User: The target is a cupin domain-containing protein from Pseudomonadota, annotated as (S)-ureidoglycine aminohydrolase: MSIANIMVYGQKLPAVEESRPDATKIIAGDPLQRTWNYYESSDGKLYSGIWEAEPGTWRINYDEAEYCIILEGQSRLTDEHGAVLELRPGSAIFIPPGFKGTWEVVTRTRKHYVIYL

The starting antibody Fv, numbered sequentially along each chain, is: VH: QVQLQQSGAELMKPGASVKISCKATGYDITDDRTEWVKQRPGHGLEWIGEIFADDGFTNYNEKFKGKATFTADTSSNTAYMQLSSLTSEDSAVYYCARFANEDKRAIDYWGQGTSVTVSS VL: DIKMTQSPSSMYASLGERVTITCKASQDISSFVSWFQQKPGKSPKTLIYRASNLFDGVPSRFSGSGSGQDYSLTISSLEYEDMGIYYCLQAFRLPMTFGSGTKLEIK

How does it sit?

Reply: The structures and every effect on binding come from computation, with nothing measured. The antibody covers the target loop from Ile26 to Asp30. Heavy-chain Arg33 hydrogen-bonds to that loop's backbone, while heavy-chain Phe52 and Phe57 and light-chain Leu94 surround target Ile27. Heavy-chain Asp54 and Asp55 pair with target Arg59, and light-chain Arg93 with target Glu104. Each variant is compared with the template, the best design so far.

User: Heavy-chain Phe52 rests against target Ile27 and Arg59. What does changing phenylalanine 52 to tryptophan do?

Reply: Predicted affinity increases, and this becomes the template. Trp52 keeps both contacts and reaches target Thr24. The broader ring probably covers enough extra surface to outweigh the loss of heavy-chain Asp54's salt bridge.

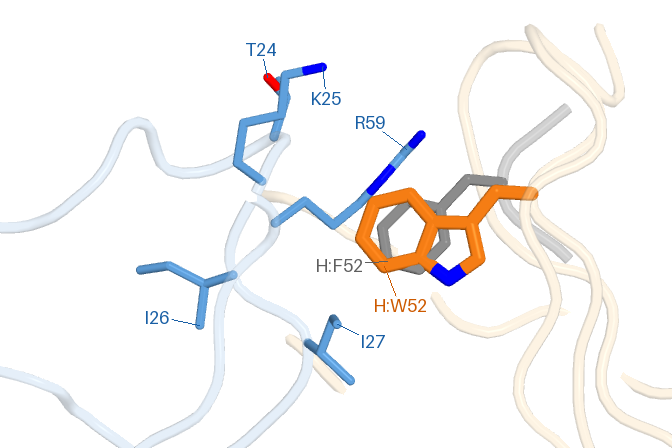
Heavy-chain phenylalanine 52 to tryptophan near target Thr24, Ile27 and Arg59, with the old side chain gray, the new orange and target residues blue. In every panel, a dashed line is a polar contact in that particular model; the text counts only contacts that most of the models share.

User: What about heavy-chain asparagine 101 to phenylalanine and lysine 104 to serine? Asn101 grazes target Ala23, and Lys104 has no lasting contact.

Reply: The pair increases predicted affinity and is kept. Phe101 lies against target Thr24, which heavy-chain Glu102 leaves, while Ser104 stays clear. The ring's packing may help, though the changes are not separated.

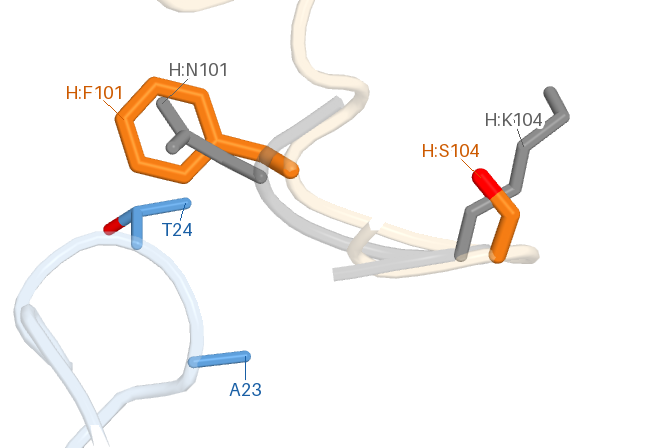
Heavy-chain asparagine 101 to phenylalanine and lysine 104 to serine, with target Ala23 and Thr24.

User: Take heavy-chain phenylalanine 101 to isoleucine and arginine 105 to tyrosine, plus light-chain phenylalanine 92 to arginine. Phe101 touches target Thr24, and the others bond to target Gly29's backbone.

Reply: Predicted affinity decreases sharply. Ile101 only brushes the target, Tyr105 bonds to target Ile26's backbone instead, and Arg92 keeps the Gly29 contacts. Looser packing at 101 could contribute.

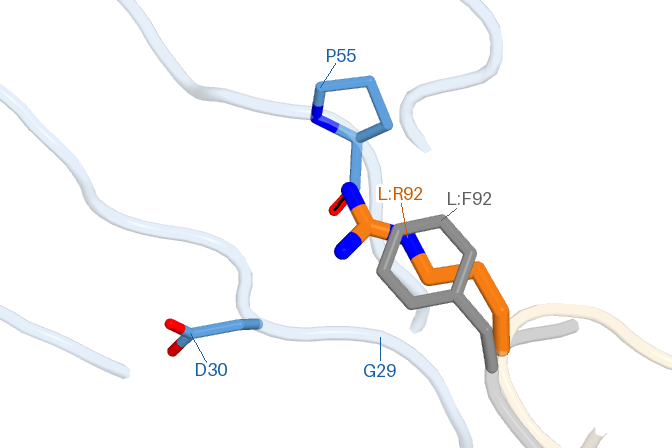
Light-chain phenylalanine 92 to arginine, with target Gly29, Asp30 and Pro55.

User: How about heavy-chain arginine 33 to serine, with light-chain phenylalanine 92 to leucine and leucine 94 to phenylalanine? All three hold the target loop at Ile26, Ile27 or Gly29.

Reply: There is a large decrease in predicted affinity, and no reliable pose emerges. Serine is probably too short for Arg33's backbone bonds, but the other changes may also matter.

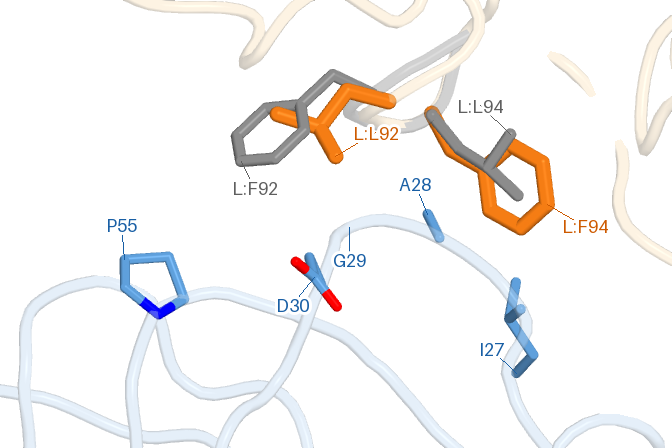
Light-chain phenylalanine 92 to leucine and leucine 94 to phenylalanine, overlaid on the template's pose near target Ile27 and Gly29.

User: Consider heavy-chain asparagine 59 to glutamine, with light-chain phenylalanine 32 to valine and alanine 91 to asparagine. Asn59 skims target Ile27, Phe32 covers target Gly29 and Asp30, and Ala91 makes no stable contact.

Reply: Together they increase predicted affinity, giving a new template. Gln59 packs against Ile27, and Val32 retains only Gly29. Asn91 touches target Ala28 and hydrogen-bonds to the backbone of Ile27 and Gly29, while heavy-chain Trp52 gains a bond to target Thr24's backbone. An amide suits exposed backbone, so Asn91 is a plausible contributor, although heavy-chain Arg105 loses its Gly29 bond.

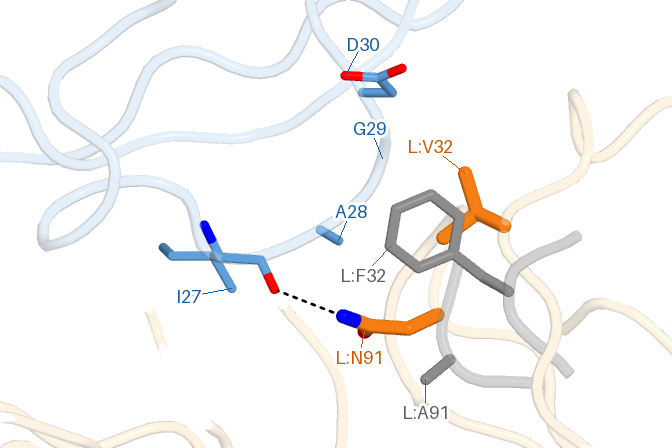
Light-chain alanine 91 to asparagine and phenylalanine 32 to valine, with target Ile27 through Asp30.

User: And heavy-chain tryptophan 52 to glutamate, where the ring contacts target Thr24, Ile27 and Arg59?

Reply: Predicted affinity decreases steeply. Glu52 forms a salt bridge with Arg59 but gives up Thr24 and Ile27, and heavy-chain Arg33 loses its Ile27 hydrogen bond. A charge pair apparently cannot replace the ring's broad packing.

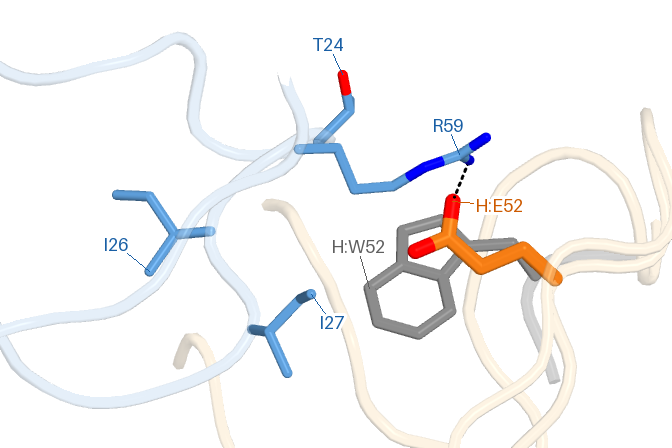
Heavy-chain tryptophan 52 to glutamate, with target Thr24, Ile27 and Arg59.

User: Suppose tryptophan 52 to glutamate comes with heavy-chain arginine 33 to leucine, where Arg33 bonds to target Ile26 and Ile27?

Reply: Again predicted affinity decreases greatly, now without a dependable pose. Leucine's side chain cannot donate hydrogen bonds, which likely compounds the missing ring.

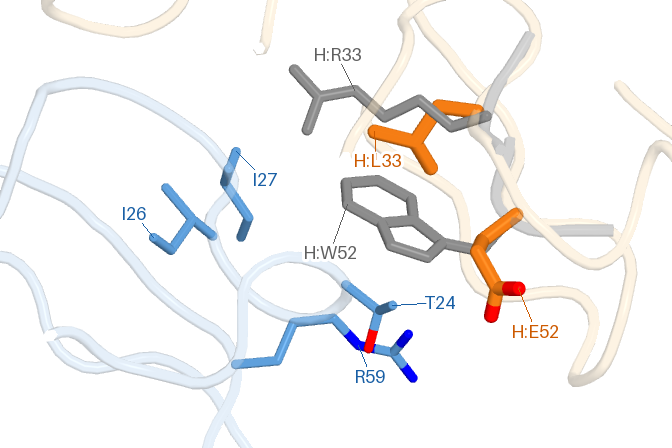
Heavy-chain tryptophan 52 to glutamate and arginine 33 to leucine, overlaid on the template's pose near target Ile26, Ile27 and Arg59.

User: What of light-chain asparagine 91 to histidine, phenylalanine 92 to tyrosine and arginine 93 to serine? Asn91 and Phe92 bond to the target loop, and Arg93 to target Glu104 and Val106.

Reply: This variant decreases predicted affinity substantially. Tyr92 keeps its backbone bond, but His91 and Ser93 hardly reach the target. The lost polar contacts at those two positions are the likely cost.

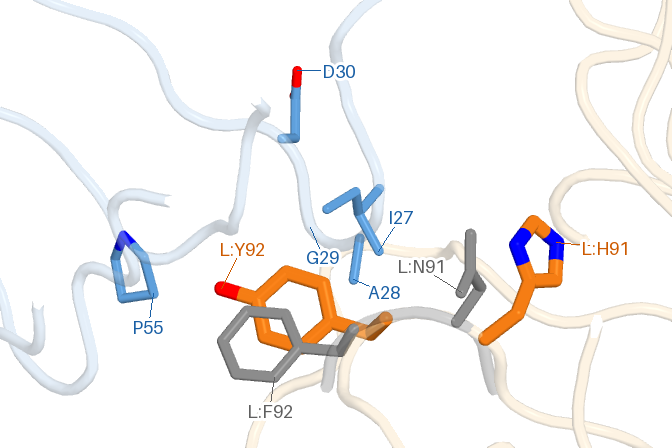
Light-chain phenylalanine 92 to tyrosine and asparagine 91 to histidine, with target Ile27, Gly29 and Pro55.

User: Next is heavy-chain tryptophan 52 to glycine and arginine 105 to isoleucine, with light-chain leucine 94 to phenylalanine. Trp52 and Leu94 flank target Ile27, and Arg105 pairs with target Asp30.

Reply: A large decrease in predicted affinity follows, with no trustworthy pose. Removing the ring probably hurts, but blame cannot be divided among the three.

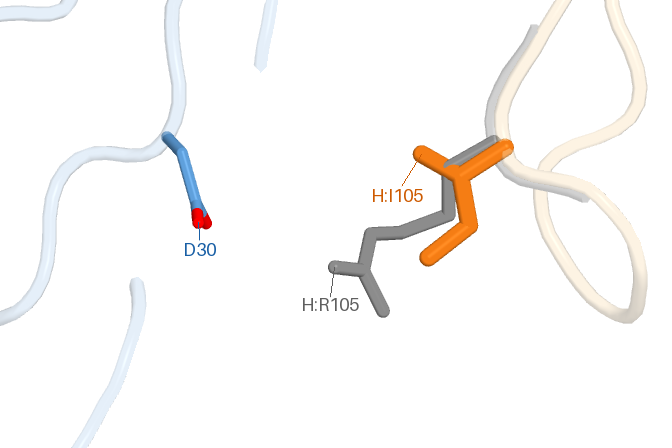
Heavy-chain arginine 105 to isoleucine, overlaid on the template's pose beside target Asp30.

User: Heavy-chain Asp55 forms a salt bridge with target Arg59. What happens with aspartate 55 to valine?

Reply: That single change decreases predicted affinity dramatically and leaves the pose uncertain. Valine offers Arg59 no negative charge, suggesting that this pairing anchors the complex.

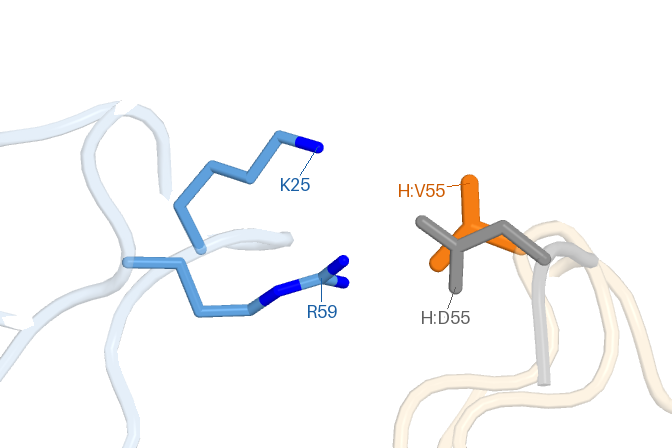
Heavy-chain aspartate 55 to valine, overlaid on the template's pose near target Lys25 and Arg59.

User: How do heavy-chain phenylalanine 57 to glutamate and phenylalanine 101 to glutamine fare with light-chain valine 32 to lysine? The old residues touch target Ile27 and Arg59, Ala23 and Thr24, and Gly29, respectively.

Reply: Predicted affinity decreases heavily, and the placement is unresolved. Three nonpolar contacts turn polar at once, perhaps sacrificing too much packing.

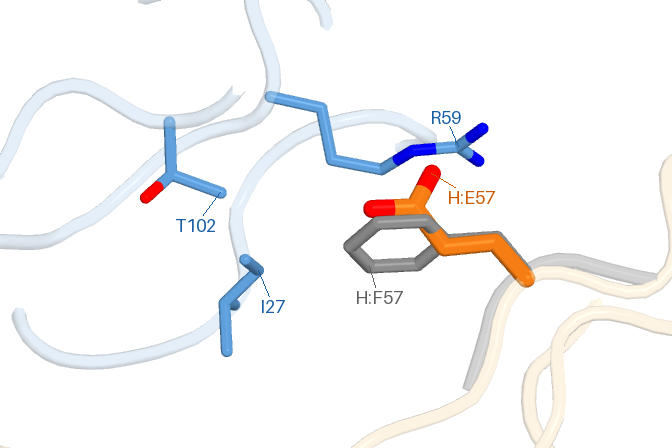
Heavy-chain phenylalanine 57 to glutamate, overlaid on the template's pose near target Ile27, Arg59 and Thr102.

User: What about heavy-chain phenylalanine 101 to isoleucine with light-chain asparagine 91 to proline? Phe101 covers target Ala23 and Thr24, and Asn91 bonds to target Ile27 and Gly29.

Reply: The result is a steep decrease in predicted affinity. Ile101 keeps only Thr24, and Pro91 loses both bonds. Proline has neither a side-chain amide nor a backbone NH, which may explain part of the drop.

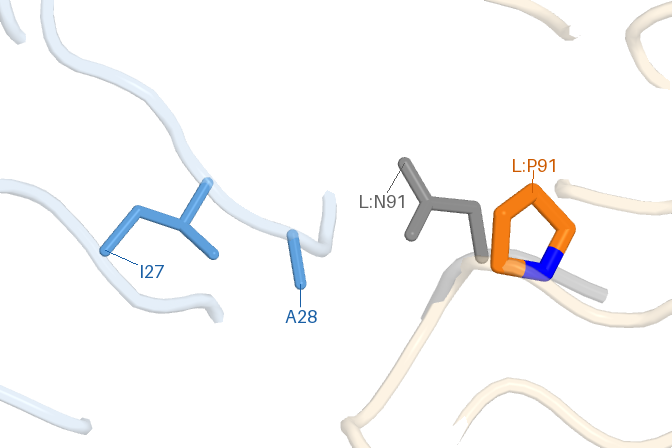
Light-chain asparagine 91 to proline, with target Ile27 and Ala28.

User: Take heavy-chain phenylalanine 57 to tryptophan and phenylalanine 101 to methionine, plus light-chain arginine 93 to glycine. Their target partners include Ile27, Thr24 and Glu104, respectively.

Reply: Predicted affinity decreases by a wide margin. Trp57 trades Ile27 for target Thr102, Met101 touches only Thr24, and Gly93 loses the salt bridge and the bond to target Val106. Heavy-chain Gln59 also leaves Ile27, so several losses probably add up.

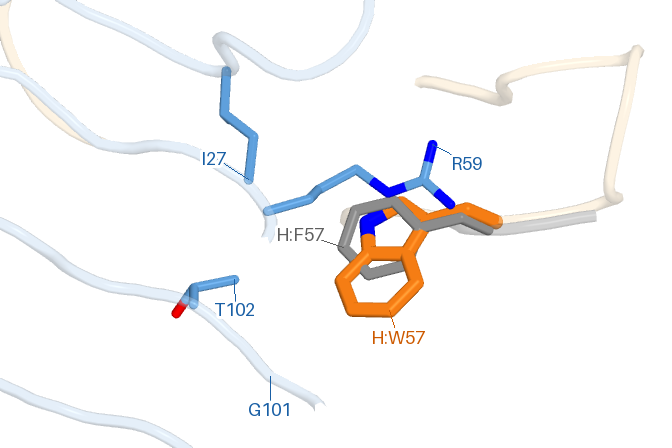
Heavy-chain phenylalanine 57 to tryptophan, with target Ile27, Arg59 and Thr102.

User: And heavy-chain aspartate 55 to glutamate and phenylalanine 101 to tyrosine, with light-chain valine 32 to asparagine? The old residues contact target Arg59, Thr24 and Gly29, in that order.

Reply: These decrease predicted affinity severely, and no convincing pose is found. Glutamate preserves the charge, so its extra length may matter, but either accompanying change could be responsible.

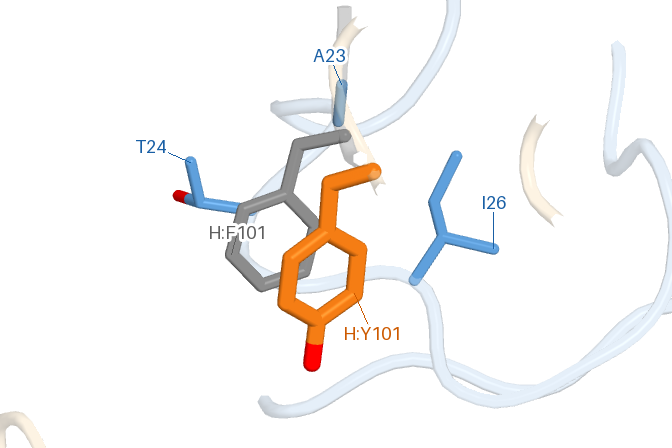
Heavy-chain phenylalanine 101 to tyrosine, overlaid on the template's pose near target Ala23, Thr24 and Ile26.

User: Light-chain Leu94 sits against target Ile27 and Ala28. What does leucine 94 to alanine do?

Reply: It decreases predicted affinity, though less drastically. Ala94 just grazes Ala28, its methyl group apparently too short to cover Ile27.

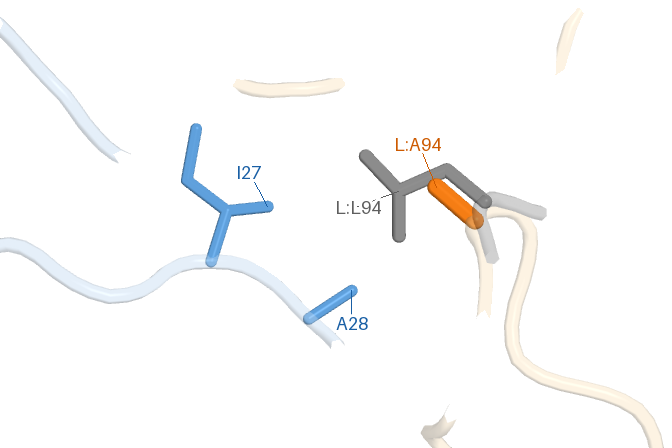
Light-chain leucine 94 to alanine, with target Ile27 and Ala28.

User: Consider heavy-chain phenylalanine 101 to arginine with light-chain phenylalanine 92 to glycine. Phe101 lies on target Ala23 and Thr24, while Phe92 touches target Pro55 and bonds to target Gly29.

Reply: Predicted affinity increases, and both changes enter the template. Arg101 packs against Thr24 and bonds to its backbone, despite the like charge of target Lys25 nearby. Gly92 keeps the Gly29 bond, which needs no side chain. Heavy-chain Trp52 swaps its Thr24 bond for packing on Thr24 and Lys25, heavy-chain Glu102 returns to Thr24, and heavy-chain Arg105 loses its salt bridge. The closer fit around Thr24 may explain the gain, but neither change is isolated.

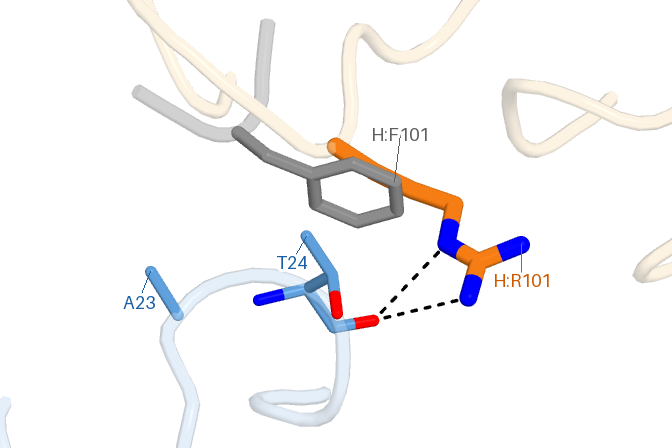
Heavy-chain phenylalanine 101 to arginine, with target Ala23 and Thr24.

User: What about heavy-chain glutamate 102 to tyrosine and light-chain glycine 92 to arginine, where the old residues contact target Thr24 and Gly29, respectively?

Reply: Predicted affinity decreases sharply. Tyr102 still touches Thr24, but Arg92 rests on target Pro55 without the Gly29 bond. Light-chain Arg93 pairs with target Glu104, yet loses its bond to target Val106 and nears the positive target Arg76. The lost backbone bonds may be the cost.

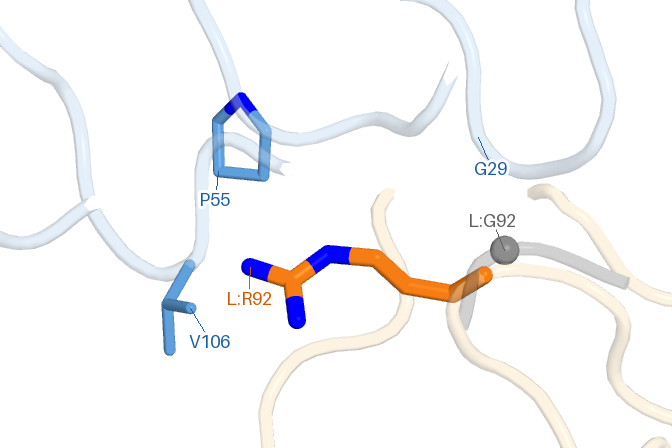
Light-chain glycine 92 to arginine, with target Gly29, Pro55 and Val106.

User: Which design is best overall, and what does this target want?

Reply: The best is the template with heavy-chain Trp52, Gln59, Arg101 and Ser104 and light-chain Val32, Asn91 and Gly92. Its modelled interface is confident, and its predicted affinity is far above the start's.

Its sequence is: VH: QVQLQQSGAELMKPGASVKISCKATGYDITDDRTEWVKQRPGHGLEWIGEIWADDGFTQYNEKFKGKATFTADTSSNTAYMQLSSLTSEDSAVYYCARFAREDSRAIDYWGQGTSVTVSS VL: DIKMTQSPSSMYASLGERVTITCKASQDISSVVSWFQQKPGKSPKTLIYRASNLFDGVPSRFSGSGSGQDYSLTISSLEYEDMGIYYCLQNGRLPMTFGSGTKLEIK

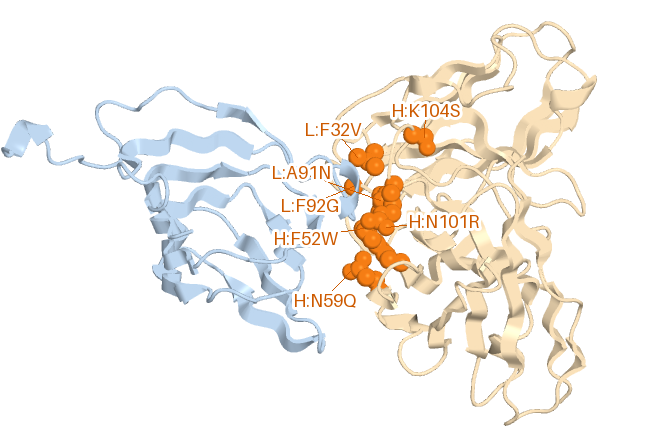
The final complex, with the target pale blue, the binder pale orange and side chains that differ from the start as orange spheres.

The predictions favor nonpolar packing around target Ile27 and hydrogen bonds to the surrounding backbone. Single changes give the clearest support to a broad aromatic at heavy-chain 52, aspartate at heavy-chain 55 facing target Arg59, and leucine's reach at light-chain 94.

Combined changes suggest keeping heavy-chain Phe57 for packing, along with side chains that donate bonds to target backbone: heavy-chain Arg33 and Arg101, and light-chain Asn91 and Arg93. Light-chain 92 can bond through its backbone alone.

The predictions argue against trading the ring at heavy-chain 52 for a charge, making heavy-chain 55 nonpolar or trimming light-chain 94 to alanine. Less certainly, they disfavor removing the backbone-bonding side chains or placing arginine at light-chain 92.